Nanobody substitutions against an FDX-ACB domain-containing protein

The target was an FDX-ACB domain-containing protein from the Parcubacteria group.

Target sequence: MTKLVVDIKQEIIAIGCELHIDCVDELIQDGSKYSSLWGANIYPDKKIDFVSLINIRPKENNRSMEIQDEKIKEKVKNIIEKLLF

Starting nanobody, numbered sequentially rather than by an antibody scheme: EVQLVESGGGVVQPGGSLRLSCAASGFTSDDDFAYWYRQAAGIERELIAAISYYGAQEYVDSVKGRFTISRDNSENTMYLQMNSLRAEDTGLYYCARTDLQALLAGGPLYLIWGQGTLVTVSS

Backbone model:
């Protein structure tokens, strides 16, 4: 399992972090906004899950570690597949 | 003004256990991420565990299954339960917090730090 964070506005990825917040830090230093950042994981068989502590943002209607907005989940999935697969 | 004070460090044999505490003084936001970092001599600080205000947890692989991060929001205190300690776990342990609301508003990832508590695992 490899952790990654996707900026869905700039369509860039930070990958290989120990915790998702480490990838967030790299992206913010590169100019990303936290509100555009979503965490996910990839597995050796190219499976993707959308589970990260950084996804929790109750004021934006995400109350769990999983991305709850299907439009955001689809954007994250498409960016991962485009850049990494 | 939030201040973080770690406690609970000490000397322990390999295989032993310690419980670290991080007390926050001053009123803080109800919406944050809190963290434990450690620093061995000659090495930069490394993040080892994180917890949301609501109790969701992440760990680095080297401590997963041995360490447990937790928090008591009514006491404004975070904990690290460390079991099966190894010589490699020796170092200064720091707690840190960030404000999720400030991050969502476009602010930088800014951490407020404690002063650290020393853990020595000696055989």
């Amino acid at each position: 399992m490899t952790k990654l964070v996707v900026d869905i506005k700039q369509e860039i990825i930070a990958i290989g972090c120990e915790l998702h917040i480490d990838c967030v830090d790299e992206l913010i230093q590169d100019g990303s906004k936290y509100s555009s950042l979503w965490g996910a994981n990839i597995y050796p068989d190219k499976k993707i899950d959308f589970v990260s502590l950084i996804n929790i943002r109750p004021k934006e209607n995400n109350r769990s570690m999983e991305i709850q907005d299907e439009k955001i989940k689809e954007k994250v999935k498409n960016i991962i597949e485009k850049l990494l697969f | 003004e939030v201040q973080l004070v770690e406690s609970g460090g000490g000397v322990v044999q390999p295989g032993g256990s310690l419980r670290l505490s991080c007390a926050a003084s001053g009123f803080t936001s109800d919406d944050d991420f809190a963290y434990w970092y450690r620093q061995a001599a000659g090495i930069e600080r490394e993040l080892i565990a994180a917890i949301s205000y609501y109790g969701a947890q992440e760990y680095v692989d080297s401590v997963k299954g041995r360490f447990t991060i937790s928090r008591d929001n009514s006491e404004n205190t975070m904990y690290l339960q460390m079991n099966s300690l190894r010589a490699e776990d020796t170092g200064l342990y720091y707690c840190a917090r960030t404000d999720l609301q400030a991050l969502l508003a476009g602010g930088p990832l800014y951490l407020i730090w404690g002063q650290g508590t020393l853990v020595t695992v000696s055989s």

All structures and outcomes here came from computed predictions of the interface, not from measurements of affinity.

The first candidate changed Gln57 to Trp in CDR2 and Thr98 to Ser in CDR3, and it scored above the starting design. Position 57 only grazed target Leu53 and Met65 before and after, while position 98 had no steady target contact. The contacts did not explain the gain, and neither substitution could be credited alone. Both were kept in the current lead.

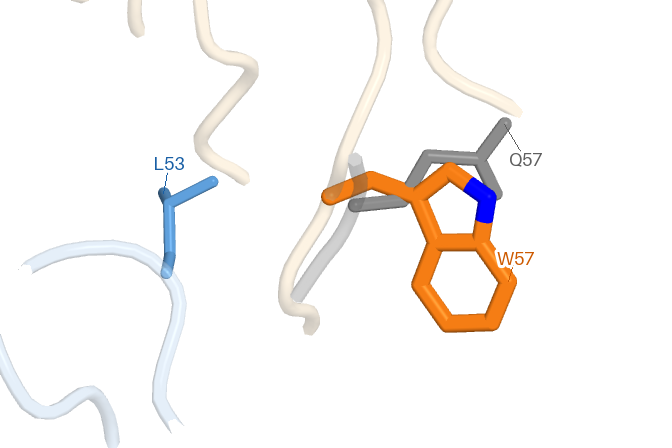
Gln57 to Trp beside target Leu53, with the old side chain gray, the new one orange and the target blue. Only one of the repeated predictions is pictured each time, with dashes for its possible hydrogen bonds; the description keeps to bonds found in a majority of the models.

Ser52 to Asn, in CDR2, was predicted to be harmless but no improvement. Either small polar side chain just brushed target Leu53 and Ile56. Binder Phe33 gained packing against target Ile21, Tyr34 and Ile54, yet the current lead stood.

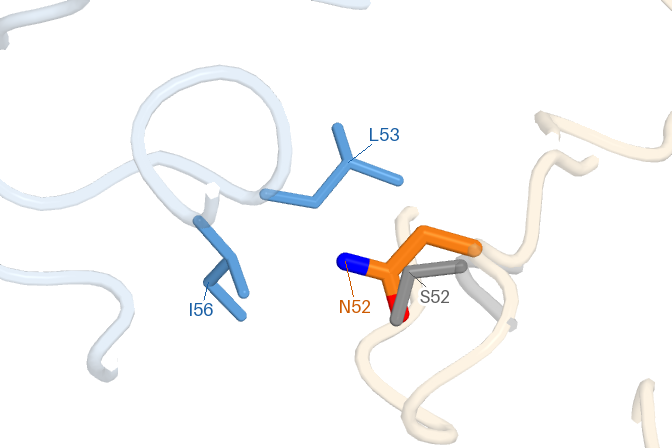
Ser52 to Asn, with target Leu53 and Ile56.

Changing Tyr54 to Gly in CDR2 was predicted to strengthen binding. The ring had rested on target Ile56 and Pro58, whereas glycine made no lasting contact. Elsewhere, binder Leu100 picked up target Arg57, and binder Leu104 regained target Ser35. Removing the bulky ring may have let CDR3 settle more favorably. This candidate became the current lead.

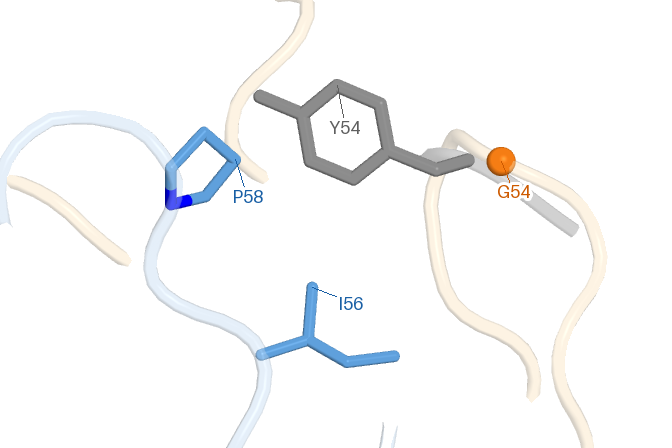
Tyr54 to Gly, with target Ile56 and Pro58.

Tyr59 to Thr, also in CDR2, gave a poorer predicted binder and was dropped. Tyrosine had lightly touched target Glu18 and Leu19, and threonine reached only the latter. Next door, binder Glu58 lost its packing and hydrogen bonds with target His20, suggesting that the tyrosine helped position its neighbor.

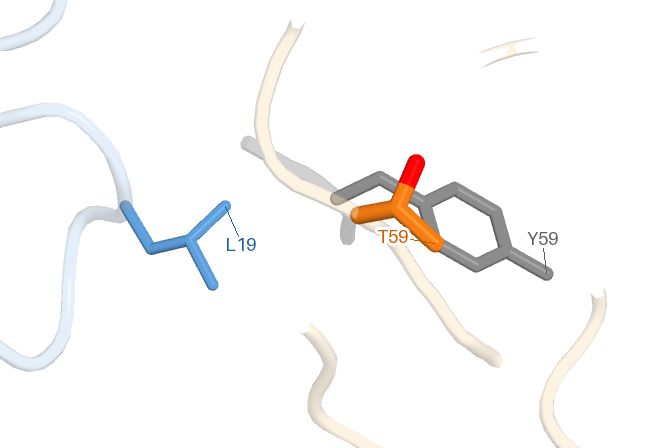
Tyr59 to Thr, with target Leu19.

The next candidate combined Ala50 to Leu with Glu58 to Ile in CDR2 and scored far below the current lead. Ala50 had only skimmed target Leu19 and Leu53. Glu58 had packed against target Leu19, His20 and Leu53, hydrogen bonding to the histidine side chain and to the backbones of His20 and Leu53. An isoleucine side chain cannot make such bonds, but no reliable complex was predicted, and the two substitutions' effects could not be separated.

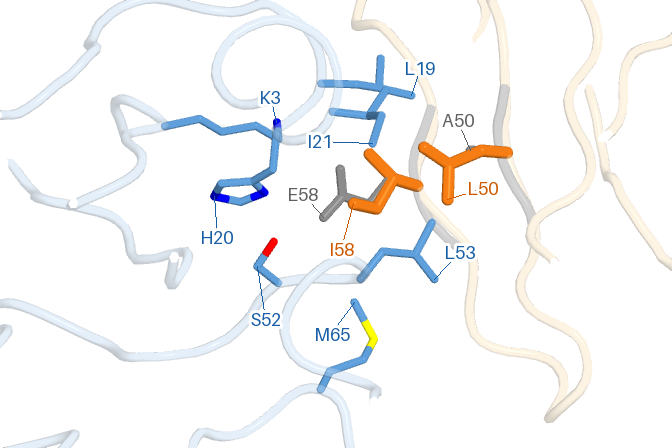
Ala50 to Leu and Glu58 to Ile, laid onto the earlier pose near target Leu19, His20, Ile21 and Leu53.

On its own, Glu58 to Thr was predicted to weaken binding greatly. The nanobody could not be placed on the target with confidence. Threonine is polar, but probably too short to reproduce the glutamate's hydrogen bonds to target His20 and Leu53. Glu58 stayed.

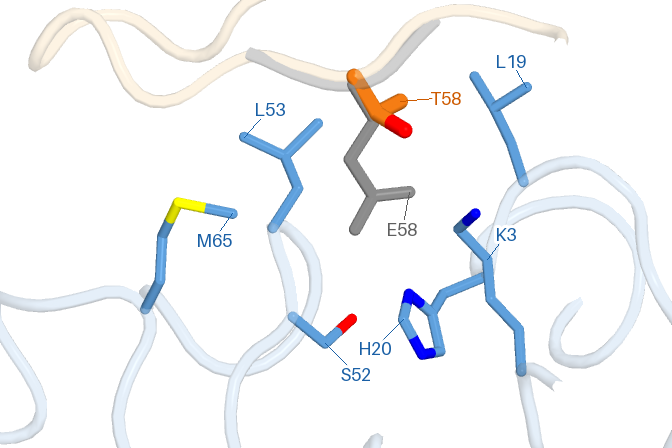
Glu58 to Thr, laid onto the earlier pose near target Leu19, His20 and Leu53.

With Leu104 to Tyr and Ala105 to Glu in CDR3, the nanobody was predicted to bind more weakly. Leucine had lain against target Tyr34, Ser35, Arg57 and Glu60, while tyrosine met Tyr34, Arg57 and Lys59. Position 105 made no steady contact in either form. Binder Phe33 gained target Ile21 and Ile54, but binder Leu100 and Gln101 lost target Arg57 and Lys59, respectively. The ring may have displaced its neighbors, though the added charge could also have mattered. Neither substitution was kept.

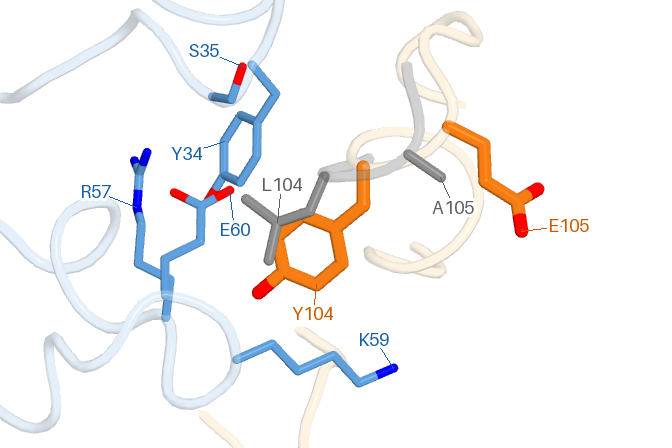
Leu104 to Tyr and Ala105 to Glu, with target Tyr34, Ser35, Arg57, Lys59 and Glu60.

Gly106 to Trp, further along CDR3, made a much poorer predicted binder. Glycine had made only glancing contact with target Lys33, and the variant yielded no trustworthy binding arrangement. Glycine allows backbone shapes that other residues resist, so tryptophan may have distorted the loop.

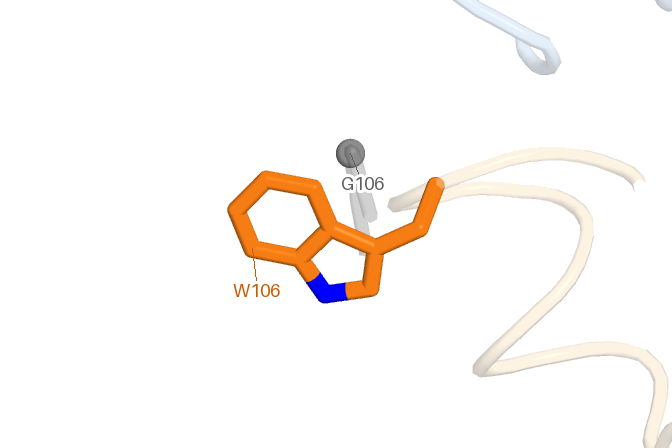
Gly106 to Trp, laid onto the earlier pose, with no target residue close enough to draw.

The CDR3 substitution Leu103 to Thr scored far below the current lead. Leucine had packed against target Tyr34, but with threonine the nanobody's placement was uncertain. A shorter, more polar side chain would probably cover that aromatic ring less well.

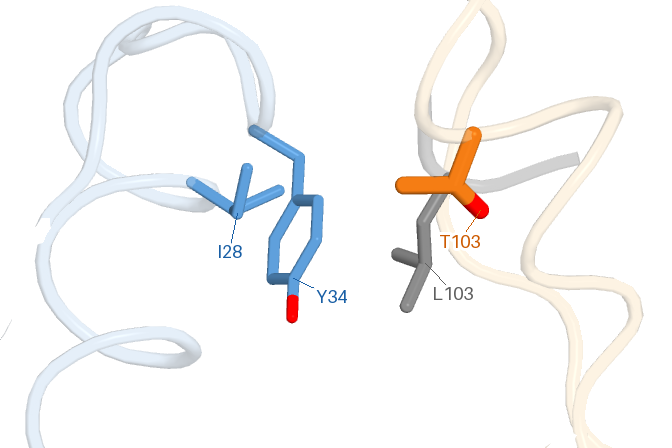
Leu103 to Thr, with target Ile28 and Tyr34.

In CDR1, Tyr35 to Arg left predicted binding about the same. Packing on target Ile21 gave way to a salt bridge with target Asp25. Binder Phe33 and Leu47 gained contact with target Ile54 and Ile21, respectively, while binder Glu58, Leu100 and Leu109 lost their respective packing on target Leu19, Arg57 and Ile21. Gains and losses apparently balanced, and the current lead kept its tyrosine.

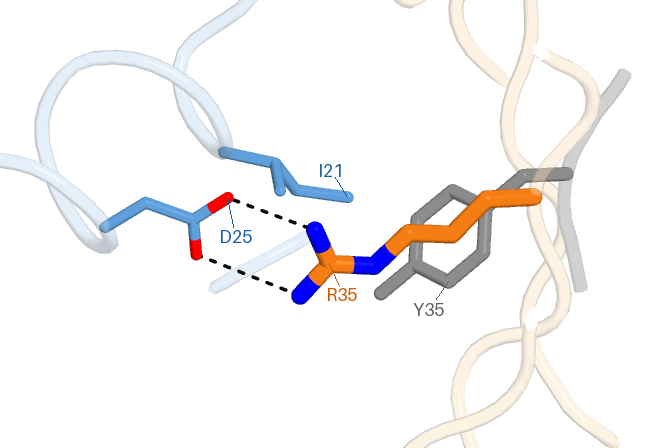
Tyr35 to Arg, with target Ile21 and Asp25.

Ala34 to Met, also in CDR1, was predicted to be helpful. Neither residue touched the target consistently, so the contacts offered no explanation, although better packing within the nanobody was one possibility. Methionine was carried forward in the current lead.

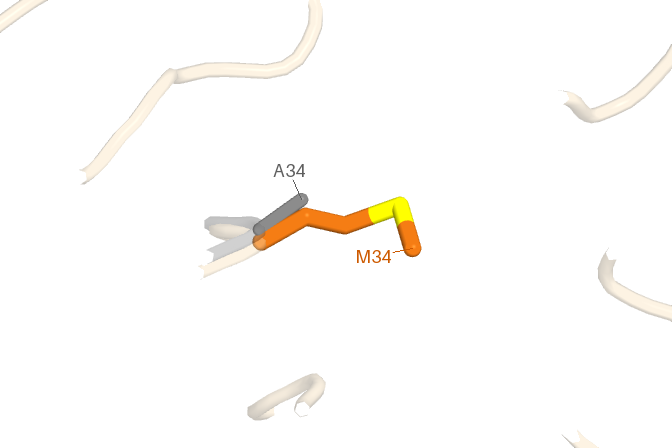
Ala34 to Met, with no target residue close enough to draw.

A candidate carrying Leu103 to Tyr was predicted to bind far more weakly. Where leucine had sat against target Tyr34, there was now no dependable model of the interface. Since both the smaller threonine and the larger tyrosine fared badly, this site seemed to need leucine's size and nonpolar character.

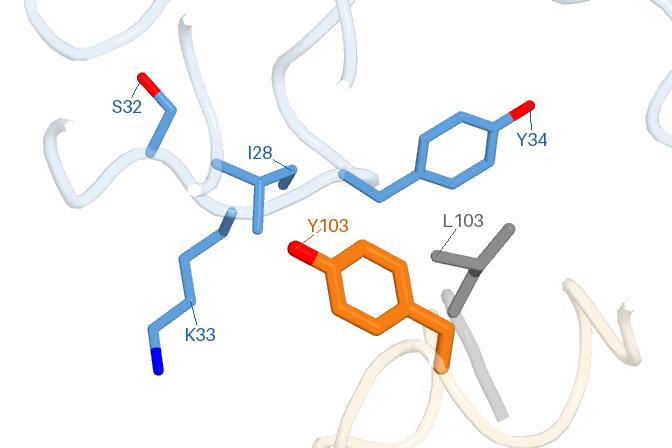
Leu103 to Tyr, with target Ile28, Ser32, Lys33 and Tyr34.

Gln101 to Gly, in CDR3, scored about level with the current lead and was not adopted. Glutamine had leaned on target Lys59, and glycine gave up that contact, which therefore appeared to contribute little.

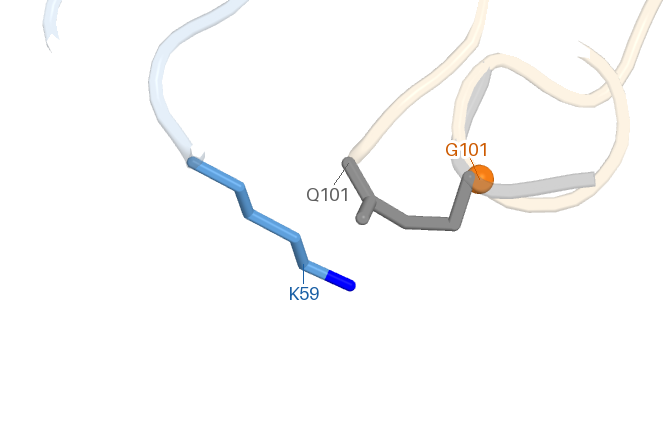
Gln101 to Gly, with target Lys59.

Changing Glu58 to Ala was predicted to be harmful. The hydrogen bonds and packing with target His20 and Leu53 vanished, leaving a faint touch on target Leu19. The penalty was smaller than with threonine, so lost bonds were probably not the whole story: threonine's branching near the backbone may have added a poor fit.

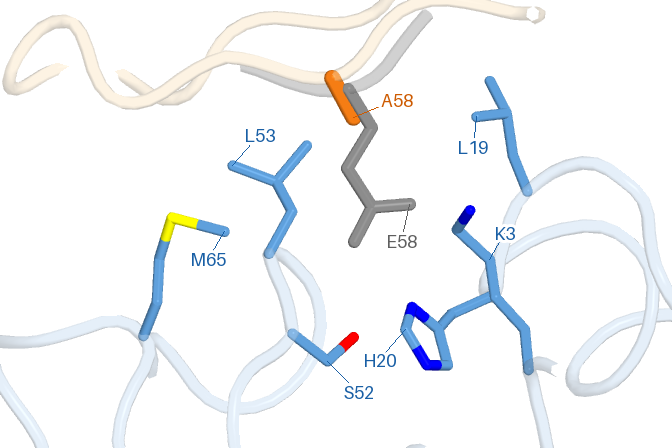
Glu58 to Ala, with nearby target residues including Leu19, His20 and Leu53.

Tyr35 to Trp scored below the current lead. Both rings packed against target Ile21, and binder Phe33 gained target Ile56, but binder Glu58 lost its packing on target His20 and its bond to that residue's backbone. Unlike flexible arginine, the broad, rigid ring may have shifted the interface at the expense of that bond.

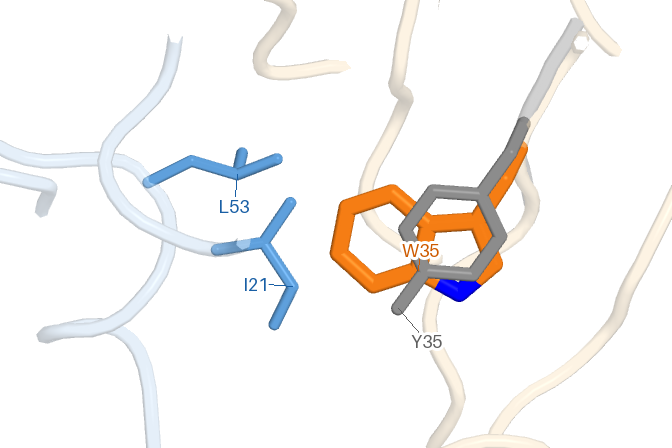
Tyr35 to Trp, with target Ile21 and Leu53.

Ala50 to Tyr was predicted to weaken binding sharply. Tyrosine pressed against target Leu19, Ile21 and Leu53, where alanine had hardly reached the two leucines. However, binder Glu58 lost its packing on target His20 and its hydrogen bond to the backbone of target Leu53. The added bulk probably crowded out interactions worth more than those it made.

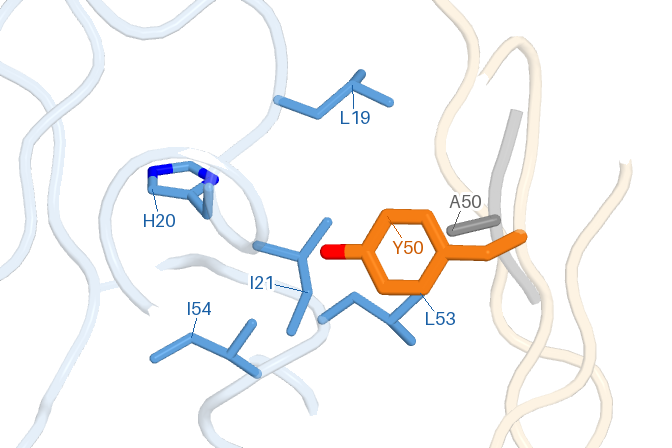
Ala50 to Tyr, with target Leu19, His20, Ile21, Leu53 and Ile54.

The CDR2 substitution Ala56 to Leu produced a poorer predicted binder. Leucine kept alanine's contact with target Met65 and added target Ile56, while binder Glu58 stopped packing on target Leu19. Here too, a larger side chain may have nudged the glutamate out of place.

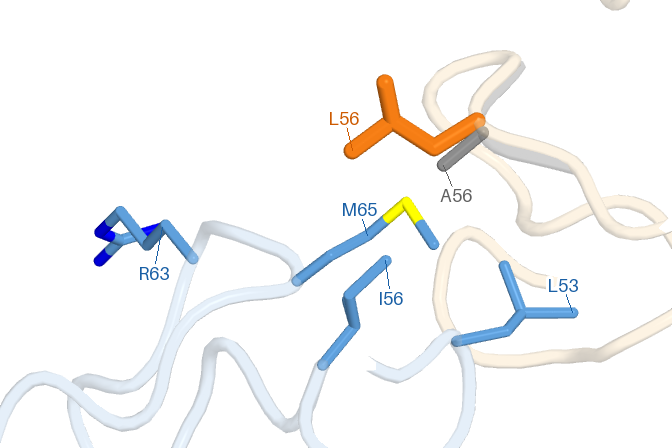
Ala56 to Leu, with target Leu53, Ile56, Arg63 and Met65.

Leu109 to Pro, in CDR3, was predicted to be very harmful. Leucine had covered target Ile21 and Asp25, both in a helix, whereas proline held no steady contact. Besides removing that packing, proline may have constrained the loop's backbone unfavorably.

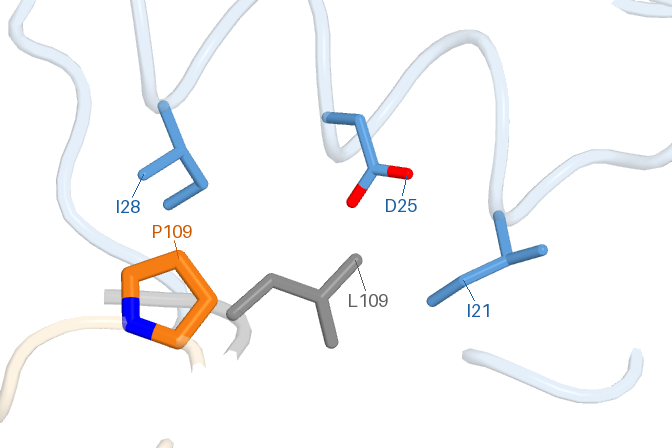
Leu109 to Pro, with target Ile21, Asp25 and Ile28.

The best design overall combined Ala34 to Met, Tyr54 to Gly, Gln57 to Trp and Thr98 to Ser. It was a far better predicted binder than the starting nanobody, and its interface was modelled with confidence.

Final sequence: EVQLVESGGGVVQPGGSLRLSCAASGFTSDDDFMYWYRQAAGIERELIAAISYGGAWEYVDSVKGRFTISRDNSENTMYLQMNSLRAEDTGLYYCARSDLQALLAGGPLYLIWGQGTLVTVSS

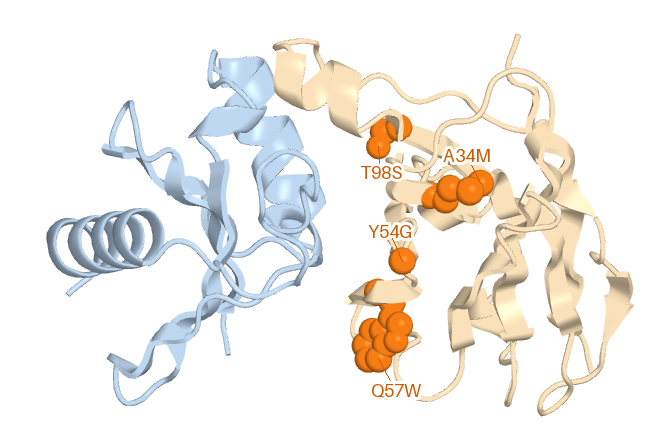
The whole final complex, with the target pale blue, the binder pale orange and side chains that differ from the start as orange spheres.

The predictions favored glutamate at binder position 58, where it could hydrogen bond to target His20 and Leu53. They also favored leucines in CDR3: Leu103 against target Tyr34, Leu109 against target Ile21 and Asp25, and, less certainly, Leu104 around target Tyr34 and Arg57. Binder Phe33, Leu100 and the framework residues Leu47 and Val60 supplied further hydrophobic packing but were never varied. Binder position 35 accepted tyrosine or arginine, and position 101 needed no side chain.

Around those contacts, the predictions preferred small binder residues, namely alanine at 50 and 56 and glycine at 54 and 106. They also preferred Met34, Tyr59 and the pairing of Trp57 with Ser98, despite little or no target contact. The changes to avoid in the binder were shortening Glu58, resizing Leu103, placing proline at 109 or tryptophan at 35 or 106, and adding bulk that gained packing while disturbing Glu58.